# Mutations in a minibinder against a DUF1566 domain-containing protein

The starting design is a 69-residue minibinder whose first strand lies alongside a strand of the target, a DUF1566 domain-containing protein from Actinomycetota, and pairs with it through backbone hydrogen bonds.

Target, possibly a single domain of the protein: MQPGTTFGSWKYLEVAPSTWNGENEPVVPFCPPTFTSLLTSVLTGKGLTNTSAIITQCVTTSADSFVAAKVASNYRGGGKSDWYLPSKDELALLYDKRTIIGKTSSGAQYWSSSQDSLVKSWAMDLGTGVTSSEVNGRDMYIRPIRTFG

Starting design: QLSPDELDHFFIRDGGIVRGEFLDENGNTVRFVATSLEEDDDSVVLRYRLAEEADDPDVPLREVTLPYQ

Predicted structure:
């Protein structure tokens, strides 16, 4: 056994299955209201913090549940409560592992938790890896993840 | 702050089945299907088959303990 090369740097990423919301994955907006600040990062490891920032800015009433970050954070699969909306670079990891995560909706775009501007945010087609900047009010798919270790 | 180089293990939990990849003791990627993944304070314990063995119930389960960083 070569100690240190595989055991000393291990981090884990869990992806919700395509059935996480039943038969069909939900489509939701990034944020219905216009943002006042750019608070999020594209970097791997920042999706949880991004998710919290989006919820804080975009969920304005107790009934306002159709925000991408909030829907992702409400997932409880595997008995876990630390699910979140992936950052742009975390979505790229999902694309890299697309054969493991199985079926994604063909031609469908998935929201990241990473803003591009006050009115647009990053999305990715998980089938092709193509990123795009999309208006915050557009309904797109989401796929919750969690990281730990 | 995770970087892409620090995410060595990737898995999906679908019902009672966990599948994914981890790096073994030799640095090789192992594609697995697990019947259990147990998160402890400082490690993960997997009981699993290799992905190519997953449909053969006669293959004994393997076990690995993967420490956190």
């Amino acid at each position: 056994m070569q100690p240190g090369t595989t055991f000393g740097s291990w981090k884990y990423l869990e992806v919700a299955p395509s059935t996480w919301n039943g038969e069909n994955e939900p489509v939701v907006p990034f944020c219905p209201p216009t943002f006042t600040s750019l608070l999020t990062s594209v970097l791997t490891g920042k999706g949880l913090t991004n998710t919290s920032a989006i919820i804080t800015q975009c969920v304005t009433t107790s009934a306002d549940s159709f925000v991408a970050a909030k829907v992702a954070s409400n997932y409880r699969g595997g008995g876990k409560s630390d699910w979140y909306l992936p950052s742009k670079d975390e979505l790229a990891l999902l694309y890299d592992k697309r054969t493991i995560i199985g079926k994604t909706s063909s031609g469908a775009q998935y929201w990241s938790s990473s803003q591009d501007s006050l009115v647009k945010s990053w999305a990715m087609d998980l089938g092709t890896g193509v990123t795009s900047s999309e208006v915050n009010g557009r309904d797109m798919y989401i796929r919750p993840i969690r990281t730990f270790g | 702050q995770l970087s892409p180089d620090e995410l060595d293990h990737f898995f999906i939990r679908d019902g009672g089945i966990v599948r994914g990849e981890f790096l073994d003791e030799n640095g090789n990627t192992v594609r697995f299907v697990a019947t259990s993944l147990e998160e402890d304070d400082d490690s993960v314990v997997l009981r699993y088959r290799l992905a190519e063995e997953a449909d053969d119930p006669d293959v004994p389960l393997r076990e690995v303990t993967l420490p956190y960083q």

Binder His9 and Phe11 make this pairing with target Lys11, Leu13 and Val15. On one side, binder Phe10 and Ile12 reach target Ile100 and Ile101. On the other, binder Val44 and Tyr68 rest against target Tyr12 and Phe148. All structures and outcomes here are computed, and none is measured. Each step mutates the parent, meaning the best design so far.

1. S3A removes the hydroxyl from a binder loop serine that grazes target Thr44. Predicted binding is essentially unchanged, and the starting design remains the parent. Ala3 has no lasting target contact, and binder His9 loses its backbone hydrogen bond with target Lys11. The serine probably contributes little.

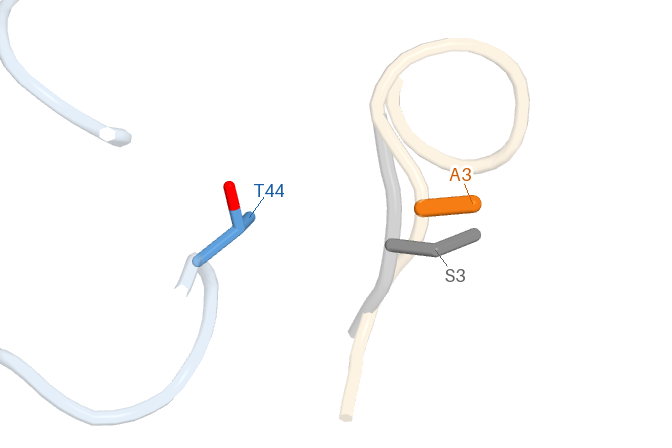
S3A near target Thr44, with the old side chain in gray, the new one in orange and target residues in blue. Dashes in these pictures mark polar contacts in a single prediction; the discussion ignores those that don't recur across predictions.

2. D14A shortens a first-strand aspartate that lies against target Pro17. The mutation is expected to reduce affinity and is dropped. The variant cannot be placed reliably on the target, so its contacts are unknown. The aspartate may help secure this end of the strand.

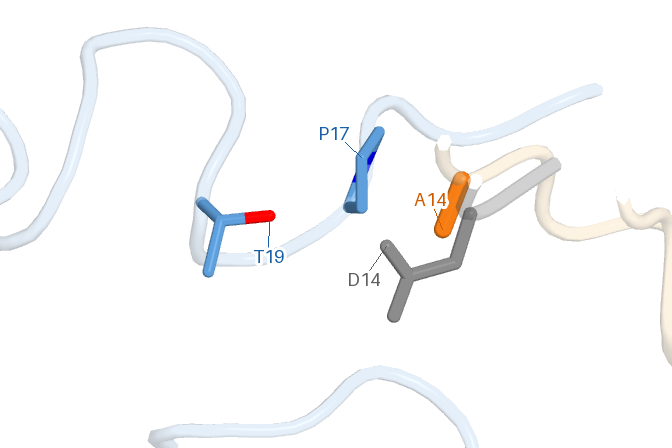
D14A with target Pro17 and Thr19.

3. D24E lengthens a second-strand aspartate that has no persistent contact with the target. The predicted effect is negative, and Asp24 stays. The variant's binding position is uncertain, and the contacts do not explain the loss.

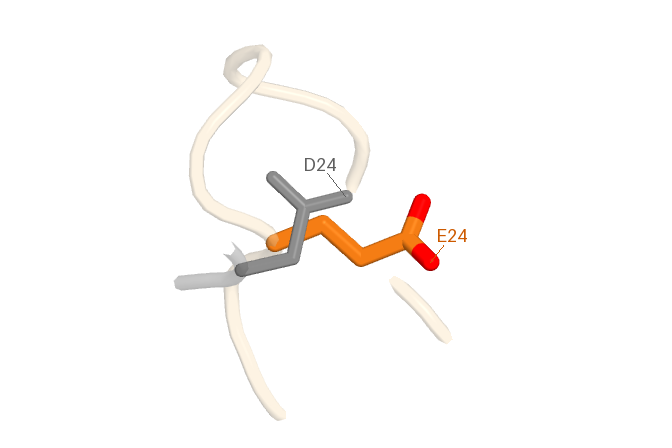
D24E, with no target residue near enough to draw.

4. E25D shortens a loop glutamate that brushes target Met1. The variant scores about level with the parent, which is retained. No dependable pose emerges, so the tie is weak evidence that either acid will serve.

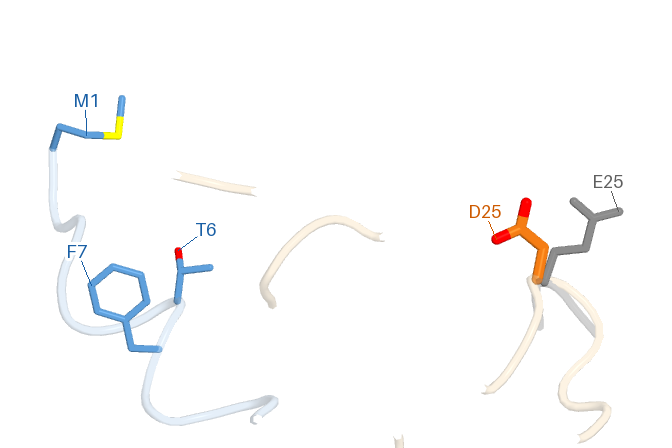
E25D with target Met1, Thr6 and Phe7.

5. I12T puts a smaller, polar residue in place of the first-strand isoleucine touching target Pro17, Ile100 and Ile101. Predicted binding is improved, and the variant becomes the parent. Thr12 hydrogen-bonds to the backbone of target Val15 and sits against Val15 and Ile100. Binder Asp14 gains a hydrogen bond to target Thr19, and binder Gln1 meets target Lys46. Meanwhile, binder Leu7 leaves target Leu93, and binder Arg19 loses its bond to the backbone of target Ile100. Threonine keeps the branched shape that suits a strand, and the new hydrogen bonds plausibly outweigh the losses.

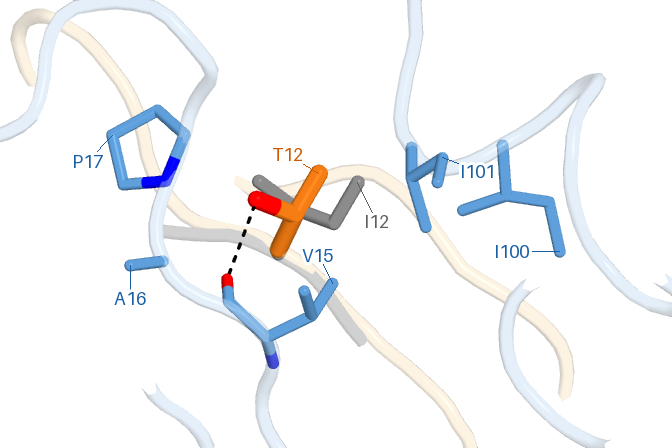
I12T with target Val15, Ala16, Pro17, Ile100 and Ile101.

6. D5G removes the side chain of a loop aspartate with no stable target contact. The predicted effect is positive, and the mutation is carried forward. Gly5 only skims target Thr44. Binder Leu2 and Phe11 lose packing against target Gly45 and Leu13, respectively, and binder Glu6 loses a backbone hydrogen bond with target Lys11. These changes do not account for the gain, which may come from a freer loop or the removal of a charge.

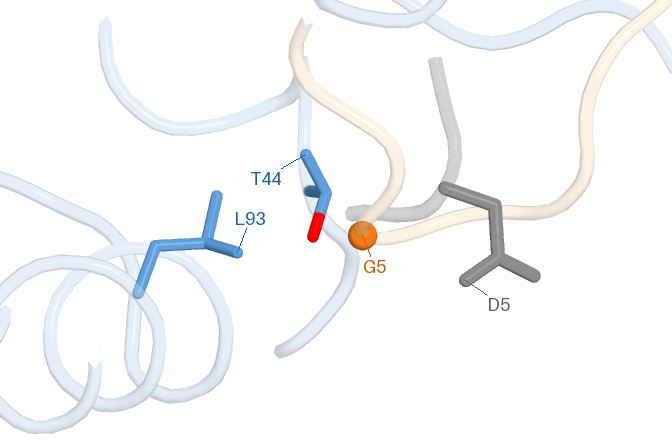
D5G near target Thr44 and Leu93, with the old binder overlaid on the new pose.

7. F11Y adds a hydroxyl to the first-strand ring that contacts target Tyr12, Glu14 and Phe148. The variant scores far below the parent and is discarded. Tyr11 keeps the backbone pairing, still touches Glu14 and Phe148, and hydrogen-bonds to Glu14, but it loses Tyr12. The added bond may not repay the lost aromatic contact and the cost of taking a hydroxyl out of water.

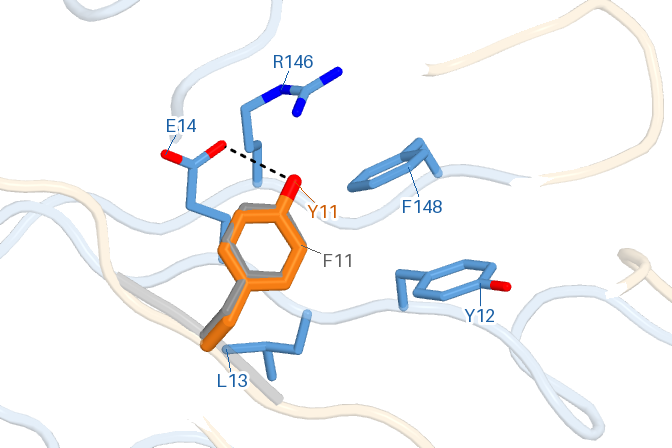
F11Y with target Tyr12, Leu13, Glu14, Arg146 and Phe148.

8. E39G removes a third-strand glutamate that forms salt bridges with target Lys80 and Arg146, rests on Phe148 and lies near the like-charged Glu14. Predicted binding is sharply reduced, so the parent stands. The variant has no reliable pose. Losing the salt bridges is a likely cause, and glycine may also loosen the strand.

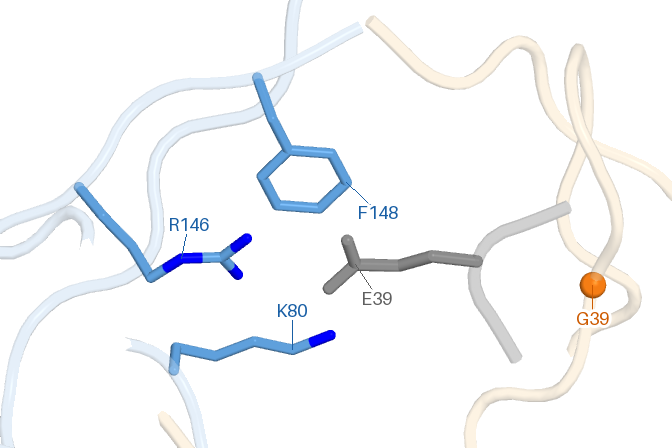
E39G overlaid on the parent's pose, with target Lys80, Arg146 and Phe148.

9. F10L exchanges the first-strand ring that touches target Leu13 and Lys97 for a smaller aliphatic side chain. This is expected to reduce affinity greatly, and Phe10 is kept. Leu10 reaches both residues and also target Ile100, so the contacts alone do not explain the drop. A broad, flat ring may fill this largely nonpolar site better.

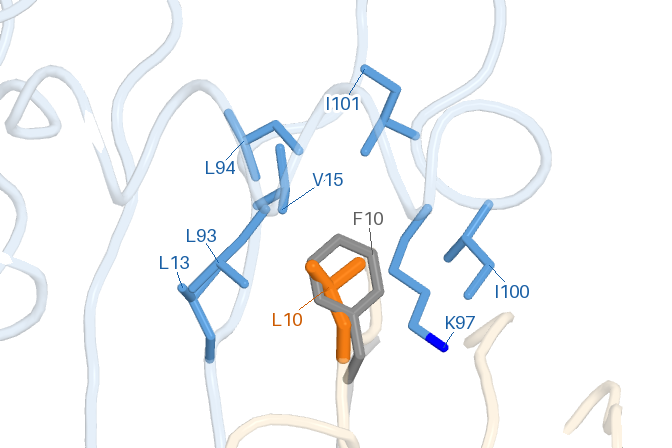
F10L among target Leu13, Val15, Leu93, Leu94, Lys97, Ile100 and Ile101.

10. S43G replaces a fourth-strand serine that makes no sustained contact with the target. The variant scores above the parent and takes its place. Gly43 makes no such contact either, so the benefit is presumably indirect, perhaps through the positioning of neighboring binder Val44.

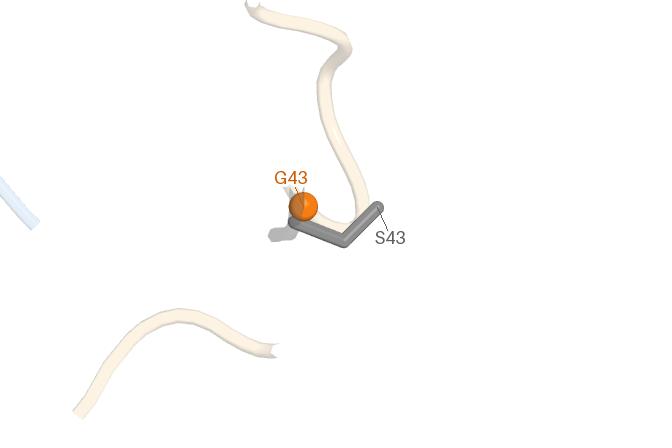
S43G, with no target residue close enough to show.

11. L66F enlarges a fifth-strand leucine that leans on target Tyr12 and hydrogen-bonds to it through the binder backbone. The predicted effect is strongly negative, and the mutation is dropped. Phe66 keeps both interactions and adds contact with target Trp10, but binder Pro67 loses its backbone hydrogen bond to Tyr12. The bulkier ring may displace the adjoining backbone.

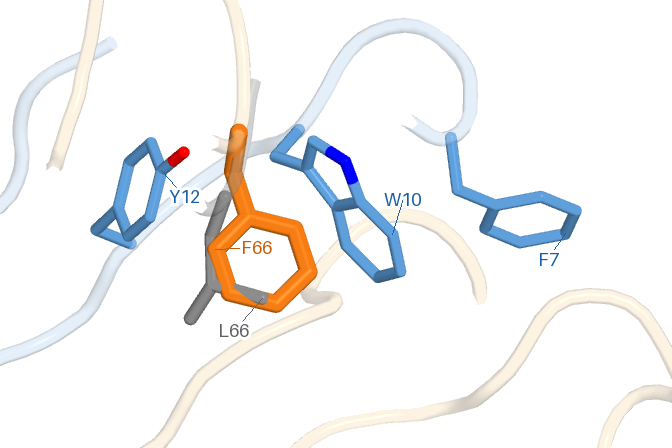
L66F with target Phe7, Trp10 and Tyr12.

12. L66R puts a long, charged side chain at the same position beside target Tyr12. Predicted binding is greatly reduced, and Leu66 remains. Arg66 still touches Tyr12, but the backbone bonds from binder positions 66 and 67 to that residue disappear, as does its contact with binder Tyr68. Both replacements lose the Pro67 bond, suggesting that larger side chains unsettle this segment.

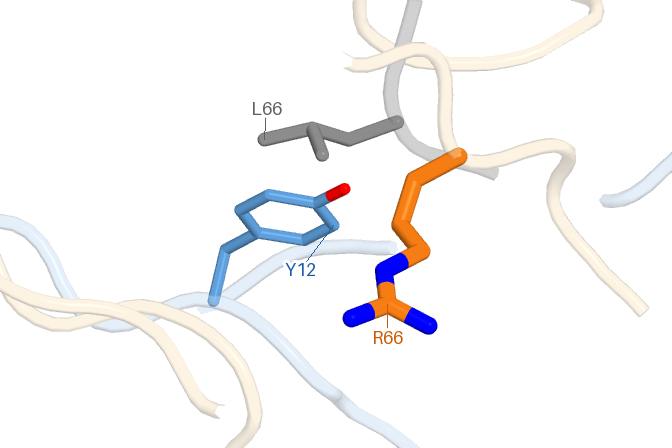
L66R beside target Tyr12.

13. P67S replaces the fifth-strand proline whose backbone hydrogen-bonds to target Tyr12. The variant scores far below the parent and is set aside. Ser67 lacks that bond and only grazes target Thr6, Phe7, Gly8, Trp10 and Tyr12, although binder Phe11 gains contact with Tyr12. Proline's rigid ring probably holds the backbone in position for bonding.

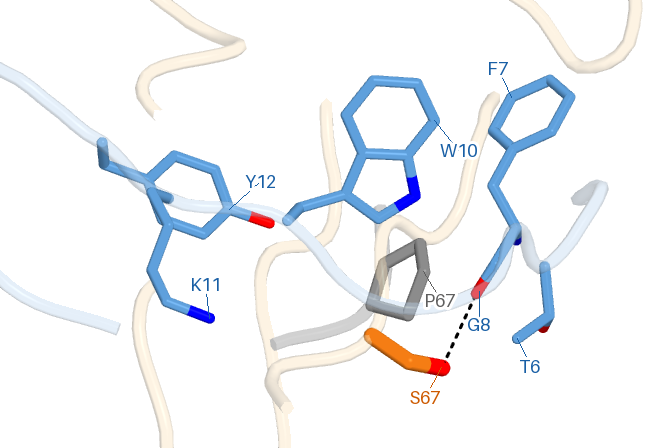
P67S with target Thr6, Phe7, Gly8, Trp10, Lys11 and Tyr12.

14. E39V substitutes a short nonpolar residue for the glutamate that pairs with target Lys80 and Arg146 and touches Phe148. A large reduction in affinity is expected, so Glu39 stays. Val39 has no lasting target contact, and binder Phe10 loses target Leu94. Because valine suits strands well, the missing glutamate interactions are a likelier explanation for both mutations here than backbone flexibility.

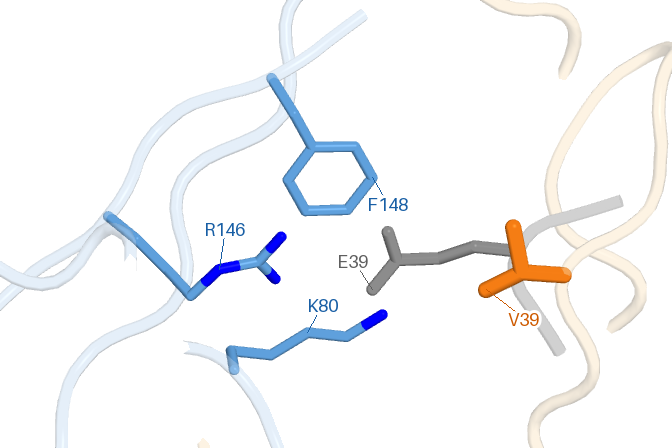
E39V with target Lys80, Arg146 and Phe148.

15. H9L replaces a first-strand histidine that touches target Lys11 and Tyr12 and pairs with the backbone of Lys11 and Leu13. The mutation is expected to enhance affinity and joins the parent. Leu9 keeps the pairing and the Tyr12 contact. The pose shifts, with binder Asp8 now lying against Tyr12 and binder Leu66 no longer doing so. A nonpolar side chain may suit the tyrosine ring better, though the shift could also contribute.

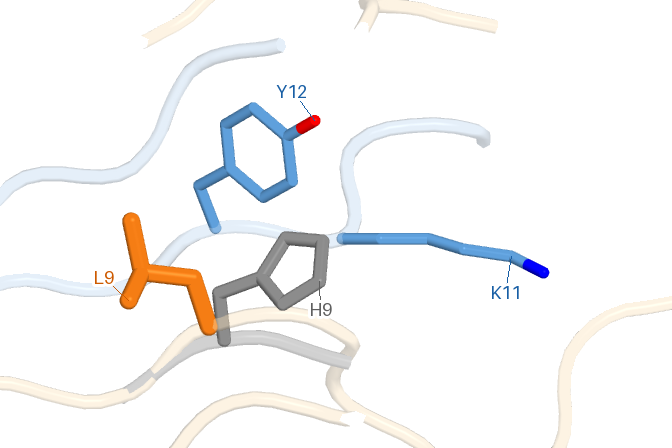
H9L with target Lys11 and Tyr12.

16. L9N swaps that leucine, which rests on target Tyr12, for a polar residue of similar size. Predicted binding is reduced, and Leu9 is retained. Asn9 keeps the Tyr12 contact and the pairing with target Leu13. It hydrogen-bonds to the backbone of target Lys11, but the backbone-to-backbone pairing there is gone. Binder Asp8 loses its own backbone bond with Lys11 and its packing against Lys11 and Tyr12, while binder Leu66 returns to Tyr12. The amide may compete with strand pairing, and leucine's lead over both histidine and asparagine suggests a nonpolar preference.

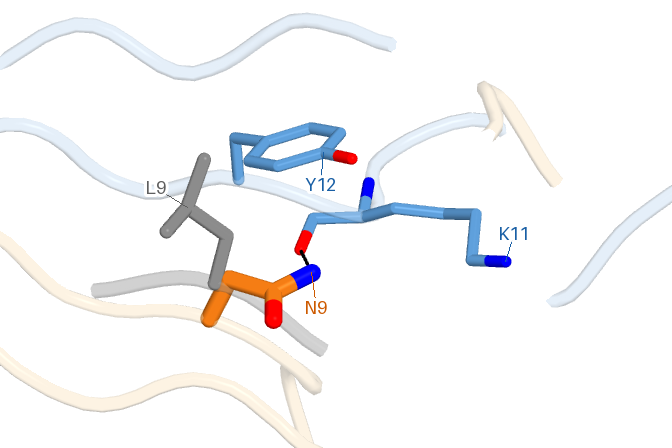
L9N with target Lys11 and Tyr12.

The best design overall comes from step 15. It carries D5G, H9L, I12T and S43G, scores far above the starting design, and has a confidently predicted interface.

Final design: QLSPGELDLFFTRDGGIVRGEFLDENGNTVRFVATSLEEDDDGVVLRYRLAEEADDPDVPLREVTLPYQ

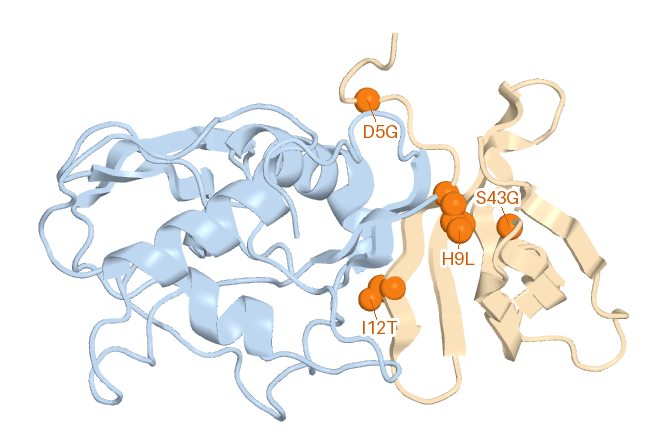
The final complex, with the target in pale blue, the binder in pale orange and side chains that differ from the start as orange spheres.

For this target, the predictions favor a binder strand paired with the backbone of target Lys11, Leu13 and Val15. Along it, they prefer nonpolar leucine at position 9 against target Tyr12, phenylalanine at 10 among target Leu13, Lys97 and Ile100, and phenylalanine at 11 beside target Phe148. Polar side chains are preferred farther along, where binder Thr12 bonds to the backbone of target Val15 and binder Asp14 to target Thr19.

Beyond that strand, the predictions favor glutamate at binder position 39 for target Lys80 and Arg146, and binder Leu66 and Pro67 for backbone bonds to target Tyr12. Glycine at binder positions 5 and 43 appears to help indirectly. The modelled interface also includes a salt bridge from binder Glu21 to target Lys97, and binder Val44 and Tyr68 against target Tyr12 and Phe148, though no step tests these.

The predictions argue against polar residues at binder position 9, leucine at 10, tyrosine at 11, removal of the acids at 14 or 39, larger side chains at 66, and serine at 67. An added contact is no guarantee of better predicted binding, especially when it costs an existing interaction with target Tyr12.